The target was TusB, a subunit of a sulfurtransferase complex from Pseudomonadota. Its site combined a largely hydrophobic helical face with neighboring strands and loops, which offered exposed backbone and several charged side chains.

Target sequence: MSILHTVNKSPFEKSSLDSCLSMAKEGSALLLIEDGIFAALKGTAKESQMKDASQKLKLYVLGPDLKARGMAEERVIEGVEVVDYAGFVDLAAAYDKVSAWV

Starting nanobody (VHH): QVQLVESGGGLVQPGGSLRLSCAASGFTVEDNLMTWVRQAPGKGPEWIAVIKDDFPLYRTDSTKGRFTISRDNAKNTLYLQMTSLKPEDTALYYCAKVEKGEPEPAYRGPGTQVTVSS

Computed backbone of the complex, before any changes:
Amino acid sequence: MSILHTVNKSPFEKSSLDSCLSMAKEGSALLLIEDGIFAALKGTAKESQMKDASQKLKLYVLGPDLKARGMAEERVIEGVEVVDYAGFVDLAAAYDKVSAWV
Amino acid sequence: QVQLVESGGGLVQPGGSLRLSCAASGFTVEDNLMTWVRQAPGKGPEWIAVIKDDFPLYRTDSTKGRFTISRDNAKNTLYLQMTSLKPEDTALYYCAKVEKGEPEPAYRGPGTQVTVSS
Repeated sequence: MSILHTVNKSPFEKSSLDSCLSMAKEGSALLLIEDGIFAALKGTAKESQMKDASQKLKLYVLGPDLKARGMAEERVIEGVEVVDYAGFVDLAAAYDKVSAWV
Repeated sequence: QVQLVESGGGLVQPGGSLRLSCAASGFTVEDNLMTWVRQAPGKGPEWIAVIKDDFPLYRTDSTKGRFTISRDNAKNTLYLQMTSLKPEDTALYYCAKVEKGEPEPAYRGPGTQVTVSS
């Protein structure tokens, strides 16, 4: 069973990212949306953790949510793919389940 | 036989509200990726909201938080609550079931017309 995980809270305010990463199986995907996009940025305390996660998970960040928060795509960690709304729909259709971490 | 039937469209003044319904048969909305799509005259289709596993996602660039997708699994029905309607929201609105691995909806209803005009 393939799972698309979503995290919508900042890792600097909530532990939902940590919980998600501890539970996610190799070959699953993680999409960062809303305030979760702050986990995808270079130069933060989460950069090392996210780079390690990219070795077993496919990592994505929602581009419109970056733009809404004034974050340029060049600030996104290598190994995290920026997707648009159409890309989110494609991911939701490609995986068996969507599991939201709030 | 998969079937989707939309209702709740109509003529509404700018600033008004409508709730669209999509009655499904032949499958369960609970178990599937469901979407609302609109198509204005002379334009291509625009998806505006999806829902899967009680998790909604919205196209916020054009709807700006004015639309809410929801479902009632007991009635096997999908909803779109629209508020603060604008003339540019005028379109045929239809619901669709999105198949795994397909970039476009495989099954859709005939749609319900929404016209926002003074």

Numbering ran sequentially along each chain, without an antibody scheme. Every structure, gain and loss described here was estimated by computation rather than measured.

In the starting model, the first baseline, binder CDR2 residues Val50, Phe55 and Leu57 gathered around target Phe88, while Lys52 and Asp53 hydrogen-bonded to target backbone. The binder's framework Trp47 lay against target Tyr85 and Val89, and its CDR1 Leu33 against Ala92 and Ala93.

## Variant 1

Lys52Leu/Asp53Trp in CDR2 was predicted to diminish binding. Lys52 had hydrogen-bonded to the backbone of target Ala92 and Tyr95, and Asp53 to that of Val98, besides forming a salt bridge with target Lys97. No reliable pose emerged, but hydrophobic replacements probably could not sustain this polar network.

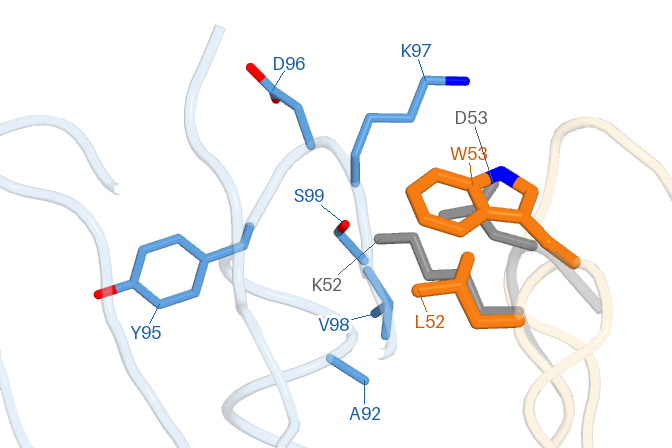
Lys52Leu/Asp53Trp laid onto the earlier pose near target Ala92, Tyr95, Lys97 and Val98, with old side chains gray, new ones orange and target residues blue. Only one of the repeated predictions is pictured each time, with dashes for its possible hydrogen bonds; some don't hold up in repeat predictions, and the text doesn't count them.

## Variant 2

Asp53Trp/Tyr58Leu was computed to be unfavorable. Its placement was uncertain. Because binder Tyr58 had only grazed target Tyr85, losing the acid opposite target Lys97 seemed the likelier cause, though neither mutation was tested alone.

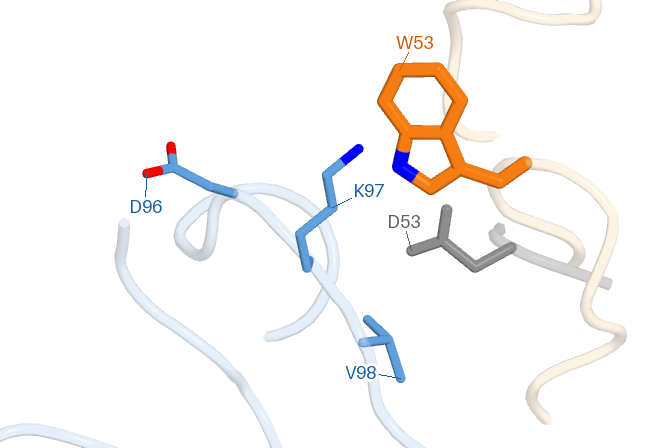
Asp53Trp beside target Asp96, Lys97 and Val98.

## Variant 3

The Val50Lys/Leu57Ile variant was predicted to bind worse. Both original side chains had rested against target Phe88. Without a dependable model the reason remained a guess: a charge or a differently branched side chain may have suited that ring poorly.

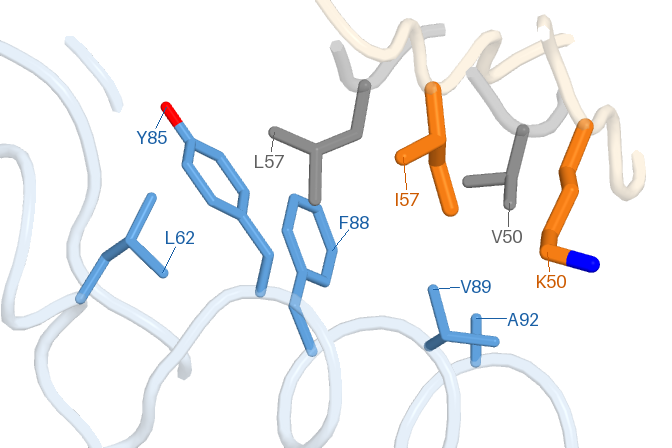
Val50Lys/Leu57Ile near target Tyr85, Phe88 and Val89.

## Variant 4

Asp53Glu/Arg59Pro/Lys100Arg was predicted to be damaging. Binder Asp53 and CDR3 Lys100 had formed salt bridges with target Lys97 and Asp96, respectively, and Arg59 had touched target Tyr85. The charges at 53 and 100 survived, so altered reach or proline's backbone constraint may have mattered, but the new contacts were unresolved.

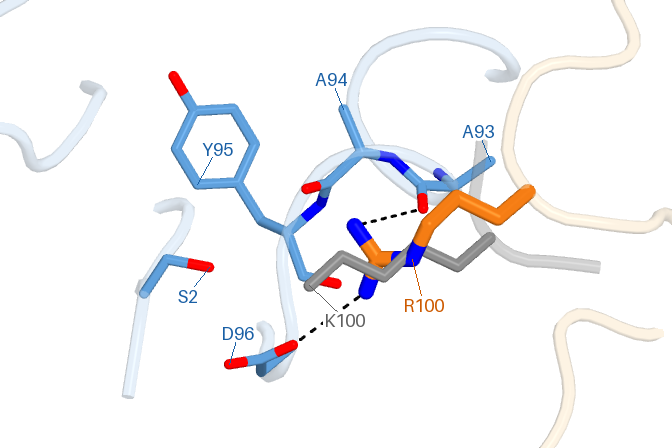
Lys100Arg near target Ala93, Ala94 and Asp96.

## Variant 5

Leu57Tyr/Arg59Trp/Pro103Gly was predicted to boost binding and became the baseline. Where Leu57 had met only target Phe88, Tyr57 also reached Ile33, Leu62 and Tyr85 and hydrogen-bonded to Asp65. Trp59 covered target Tyr85, Phe88 and Val89, whereas arginine had touched just Tyr85. Broad rings plausibly filled this hydrophobic surface better.

In CDR3, Pro103 had only brushed target Asp90, but the backbones of Gly103 and Gly101 now hydrogen-bonded to it. Binder Leu33 gained contact with target Val89, and binder Trp47 lost target Tyr85. The gain could not be assigned to any one mutation.

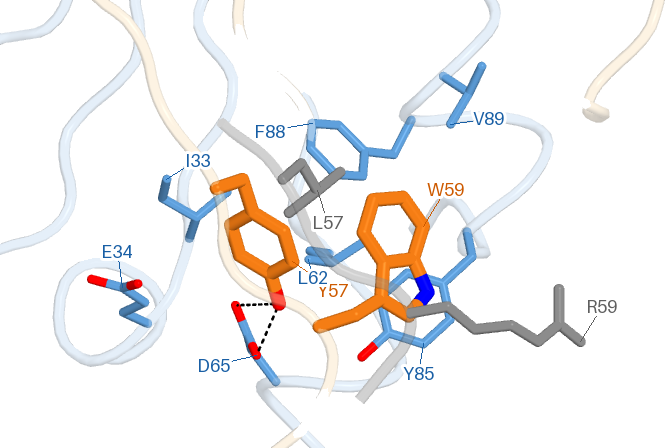
Leu57Tyr/Arg59Trp with target Ile33, Leu62, Asp65, Tyr85, Phe88 and Val89.

## Variant 6

With Asp54Glu/Tyr57Trp, the nanobody was predicted to bind more weakly. Asp54 had hydrogen-bonded to the backbone of target Ala100, and Tyr57 to target Asp65. The larger replacements could have disturbed either bond, although no trustworthy pose was available to check.

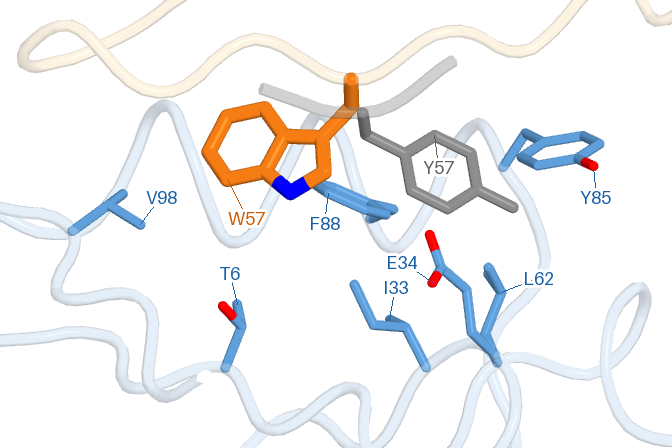
Tyr57Trp near target Ile33, Leu62, Tyr85 and Phe88.

## Variant 7

Glu102Lys in CDR3 was predicted to be strongly advantageous and was carried forward. Glutamate had scarcely contacted target Asp90, whereas Lys102 hydrogen-bonded to it through the backbone. No salt bridge appeared, so reversing the charge probably relieved repulsion between two acids and let the loop settle against the helix.

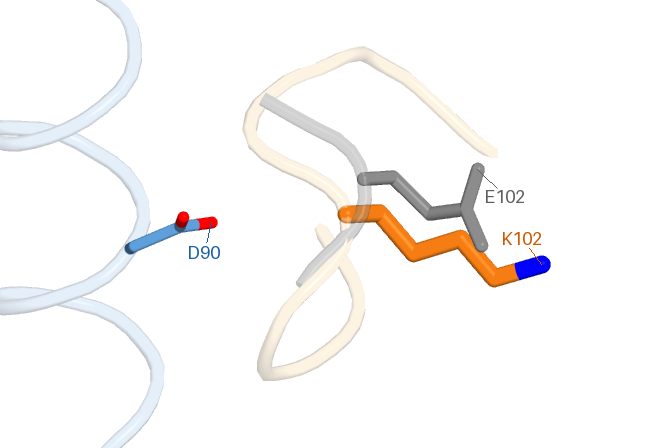
Glu102Lys beside target Asp90.

## Variant 8

Trp59Arg/Lys102Pro/Gly103Arg was computed to be highly unfavorable. The binder could not be placed reliably. The mutations removed the ring covering target Tyr85, Phe88 and Val89 and changed two residues whose backbones had bonded to target Asp90. Proline, lacking an amide hydrogen, cannot donate such a bond.

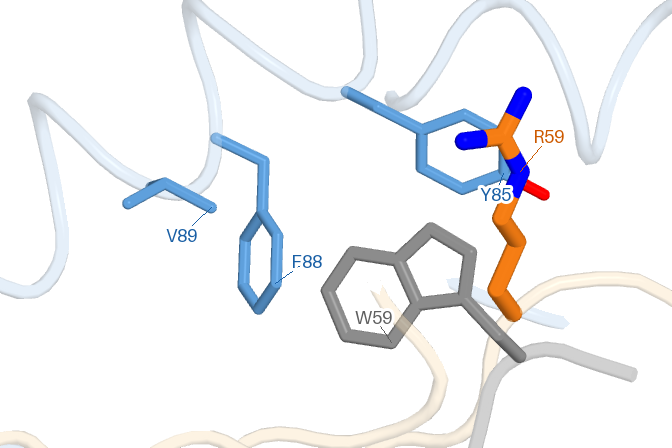
Trp59Arg near target Tyr85, Phe88 and Val89.

## Variant 9

Tyr57Phe/Trp59Arg/Gly103Ala was predicted to diminish binding sharply. Phe57 kept target Leu62, Tyr85 and Phe88 but lost Ile33 and, having no hydroxyl, the Asp65 bond. Arg59 retained only target Tyr85, and Ala103 let go of target Asp90. The pose shifted, and binder Asp54 and Phe55 lost their respective links to target Ala100 and Ile33, so the disruption extended beyond the mutated positions.

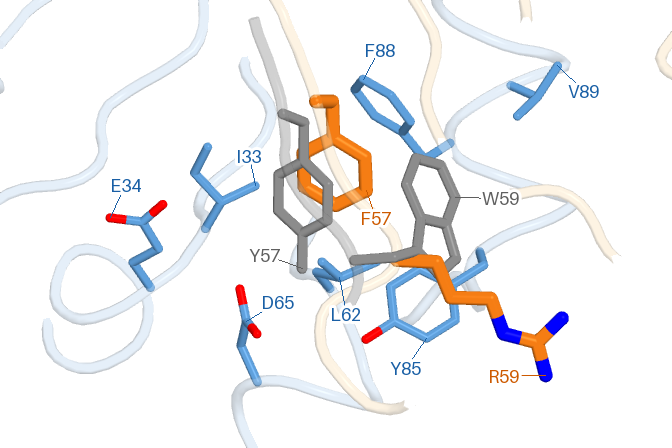
Tyr57Phe/Trp59Arg with target Ile33, Asp65, Tyr85 and Phe88.

## Variant 10

The double reversion Tyr57Leu/Trp59Arg was predicted to bind far worse. It gave no convincing pose. With the CDR3 sequence untouched, this suggested that the bonds to target Asp90 could not compensate for losing both rings around target Tyr85 and Phe88.

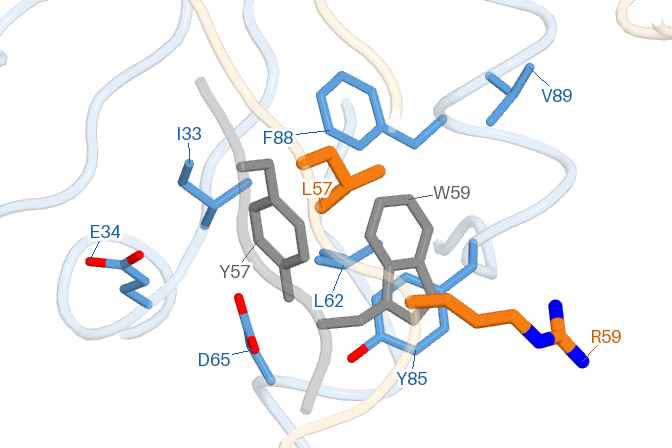
Tyr57Leu/Trp59Arg near target Asp65, Tyr85, Phe88 and Val89.

## Variant 11

Trp59Tyr alone was predicted to be severely damaging. The new contacts could not be established, but aromatic character was evidently insufficient. Tyrosine may have covered target Tyr85, Phe88 and Val89 less fully than tryptophan, or pushed its hydroxyl into nonpolar surroundings.

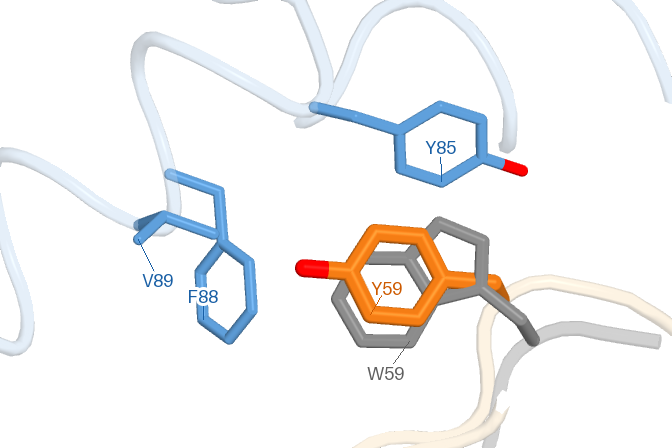
Trp59Tyr beside target Tyr85, Phe88 and Val89.

## Variant 12

Much weaker binding was predicted for Tyr57Arg/Trp59Met. Two flexible side chains, one charged, replaced the rings that had shared target Tyr85 and Phe88. They presumably matched this hydrophobic patch less well, though the complex was too uncertain to show how.

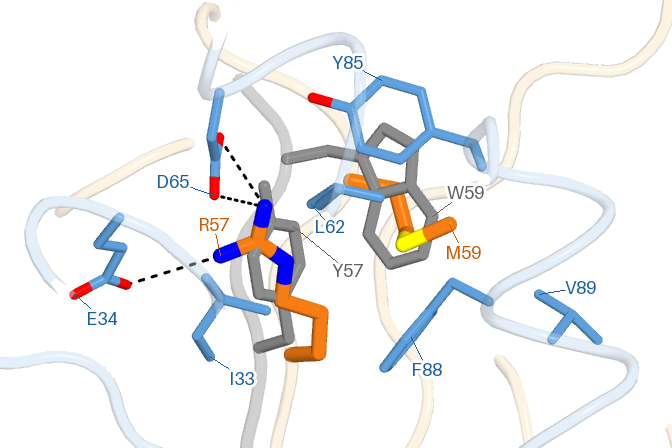
Tyr57Arg/Trp59Met near target Leu62, Asp65, Tyr85 and Phe88.

## Variant 13

Lys100Val/Lys102Arg was computed to be favorable, and both mutations entered the baseline. Val100 lay against target Ala93 and Ala94 as lysine had; the starting salt bridge to target Asp96 was already absent. Arg102 preserved the positive charge and the backbone bond to target Asp90. These unchanged contacts did not explain the gain.

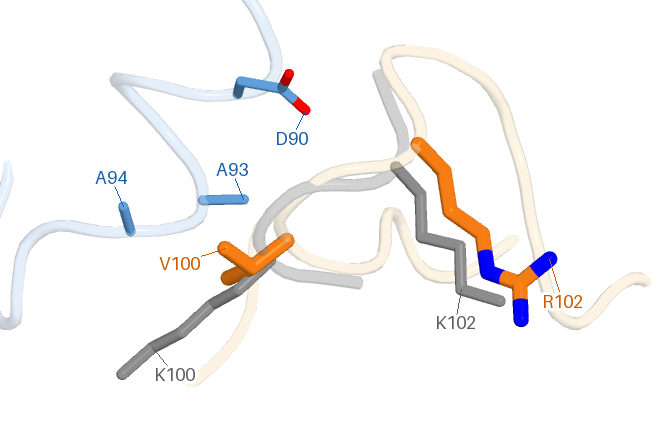
Lys100Val/Lys102Arg with target Asp90, Ala93 and Ala94.

## Variant 14

The Pro56Ser/Val100Lys variant was predicted to bind more tightly and replaced the baseline. Neither residue at binder position 56 made lasting contact, and the restored Lys100 still met target Ala93 and Ala94. Binder Tyr57 added packing against target Asp65. Removing proline may have relaxed CDR2, but that effect was not isolated.

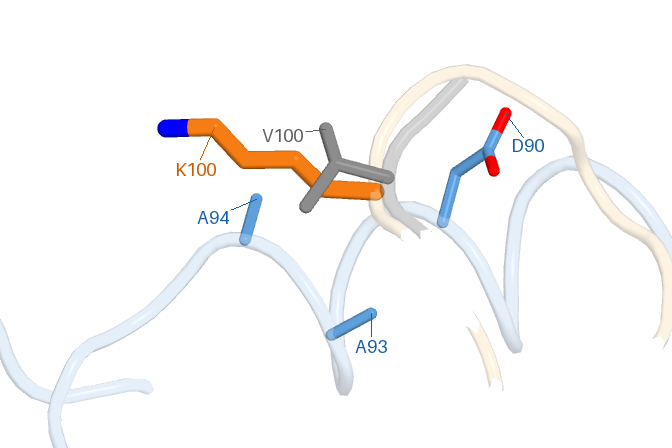
Val100Lys near target Asp90, Ala93 and Ala94.

## Variant 15

Tyr57Trp on its own was predicted to diminish binding. Tryptophan maintained contact with target Leu62, Tyr85 and Phe88 but lost Ile33 and Asp65, including the hydrogen bond. Tyrosine's shape and hydroxyl appeared more useful here than extra ring area.

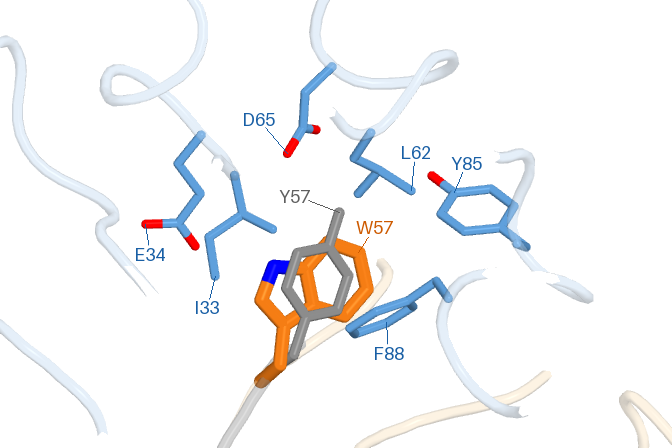
Tyr57Trp with target Ile33, Leu62, Asp65, Tyr85 and Phe88.

## Variant 16

Tyr57Leu/Trp59Arg, applied to the newer baseline, was predicted to be very damaging. Again no pose was credible. The intervening changes at binder positions 56 and 102 had apparently not eased the dependence on aromatic packing around target Tyr85 and Phe88.

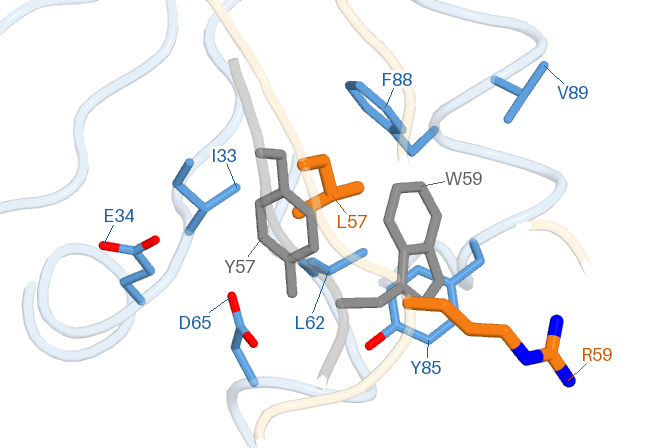
Tyr57Leu/Trp59Arg beside target Asp65, Tyr85, Phe88 and Val89.

## Variant 17

Trp59Phe was computed to be unfavorable. Phenylalanine touched the same target residues, Tyr85, Phe88 and Val89, so the contacts alone did not account for the loss. Its smaller ring may have buried less of their surface, as might also have been true of tyrosine.

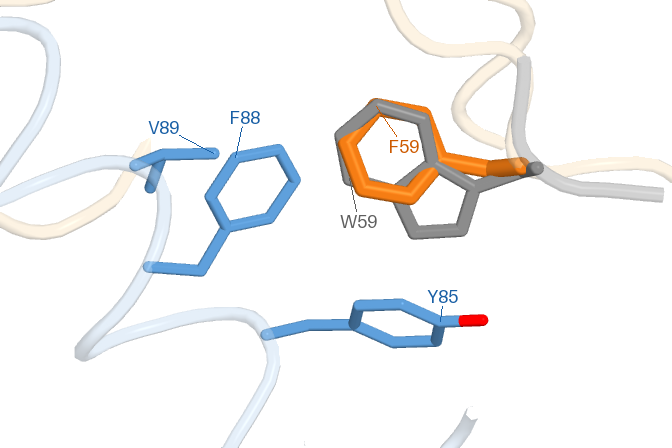
Trp59Phe near target Tyr85, Phe88 and Val89.

## Variant 18

With Ser56Pro/Trp59Arg/Gly103Ala, the nanobody was predicted to bind much worse. Position 56 still made no stable contact, Arg59 lost target Phe88 and Val89, and Ala103 lost the bond to target Asp90. Binder Trp47 and Val50 picked up target Phe88, apparently too little to compensate, while binder Leu33 and Asp54 parted from target Val89 and Ala100, respectively.

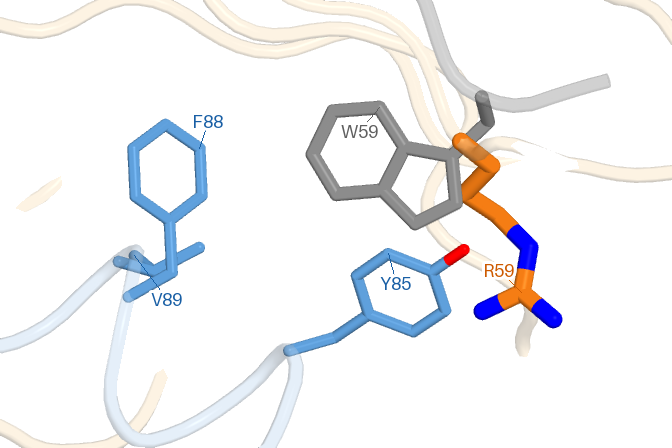
Trp59Arg with target Tyr85, Phe88 and Val89.

## Final design

Variant 14 was the best overall and was predicted to bind far more tightly than the starting nanobody. It carried Pro56Ser/Leu57Tyr/Arg59Trp/Glu102Arg/Pro103Gly, and its interface was modelled with confidence.

Final sequence: QVQLVESGGGLVQPGGSLRLSCAASGFTVEDNLMTWVRQAPGKGPEWIAVIKDDFSYYWTDSTKGRFTISRDNAKNTLYLQMTSLKPEDTALYYCAKVEKGRGEPAYRGPGTQVTVSS

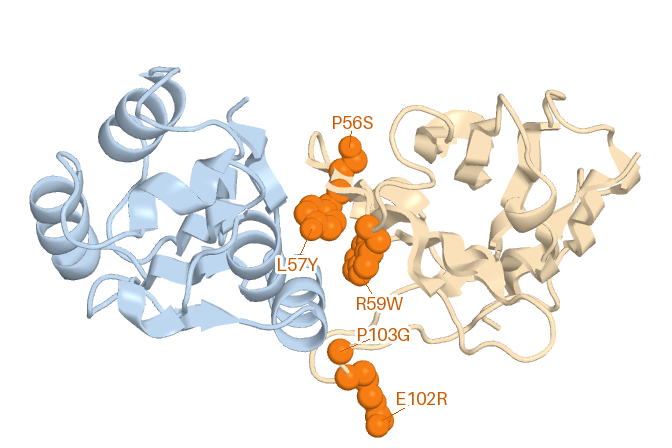
The final complex, with the target pale blue, the binder pale orange and side chains differing from the start as orange spheres.

## What the predictions favored

The predictions favored aromatic CDR2 residues over the hydrophobic patch around target Tyr85, Phe88 and Val89. Binder position 59 did best with tryptophan and position 57 with tyrosine, which also bonded to target Asp65. Binder Phe55 packed alongside but was never varied. Lys52, Asp53 and Asp54 supplied the binder's polar links to target backbone, with Asp53 also pairing with target Lys97.

In CDR3, the favored arrangement presented the backbone of residues 101–103 to target Asp90, with lysine or arginine between two glycines. Binder position 100 accommodated lysine or valine.

The clearest things to avoid were an acid at binder position 102, smaller rings at 59 and tryptophan at 57. Replacing the polar residues at 52–54 or enlarging Gly103 also looked unfavorable, although that evidence came only from combined mutations.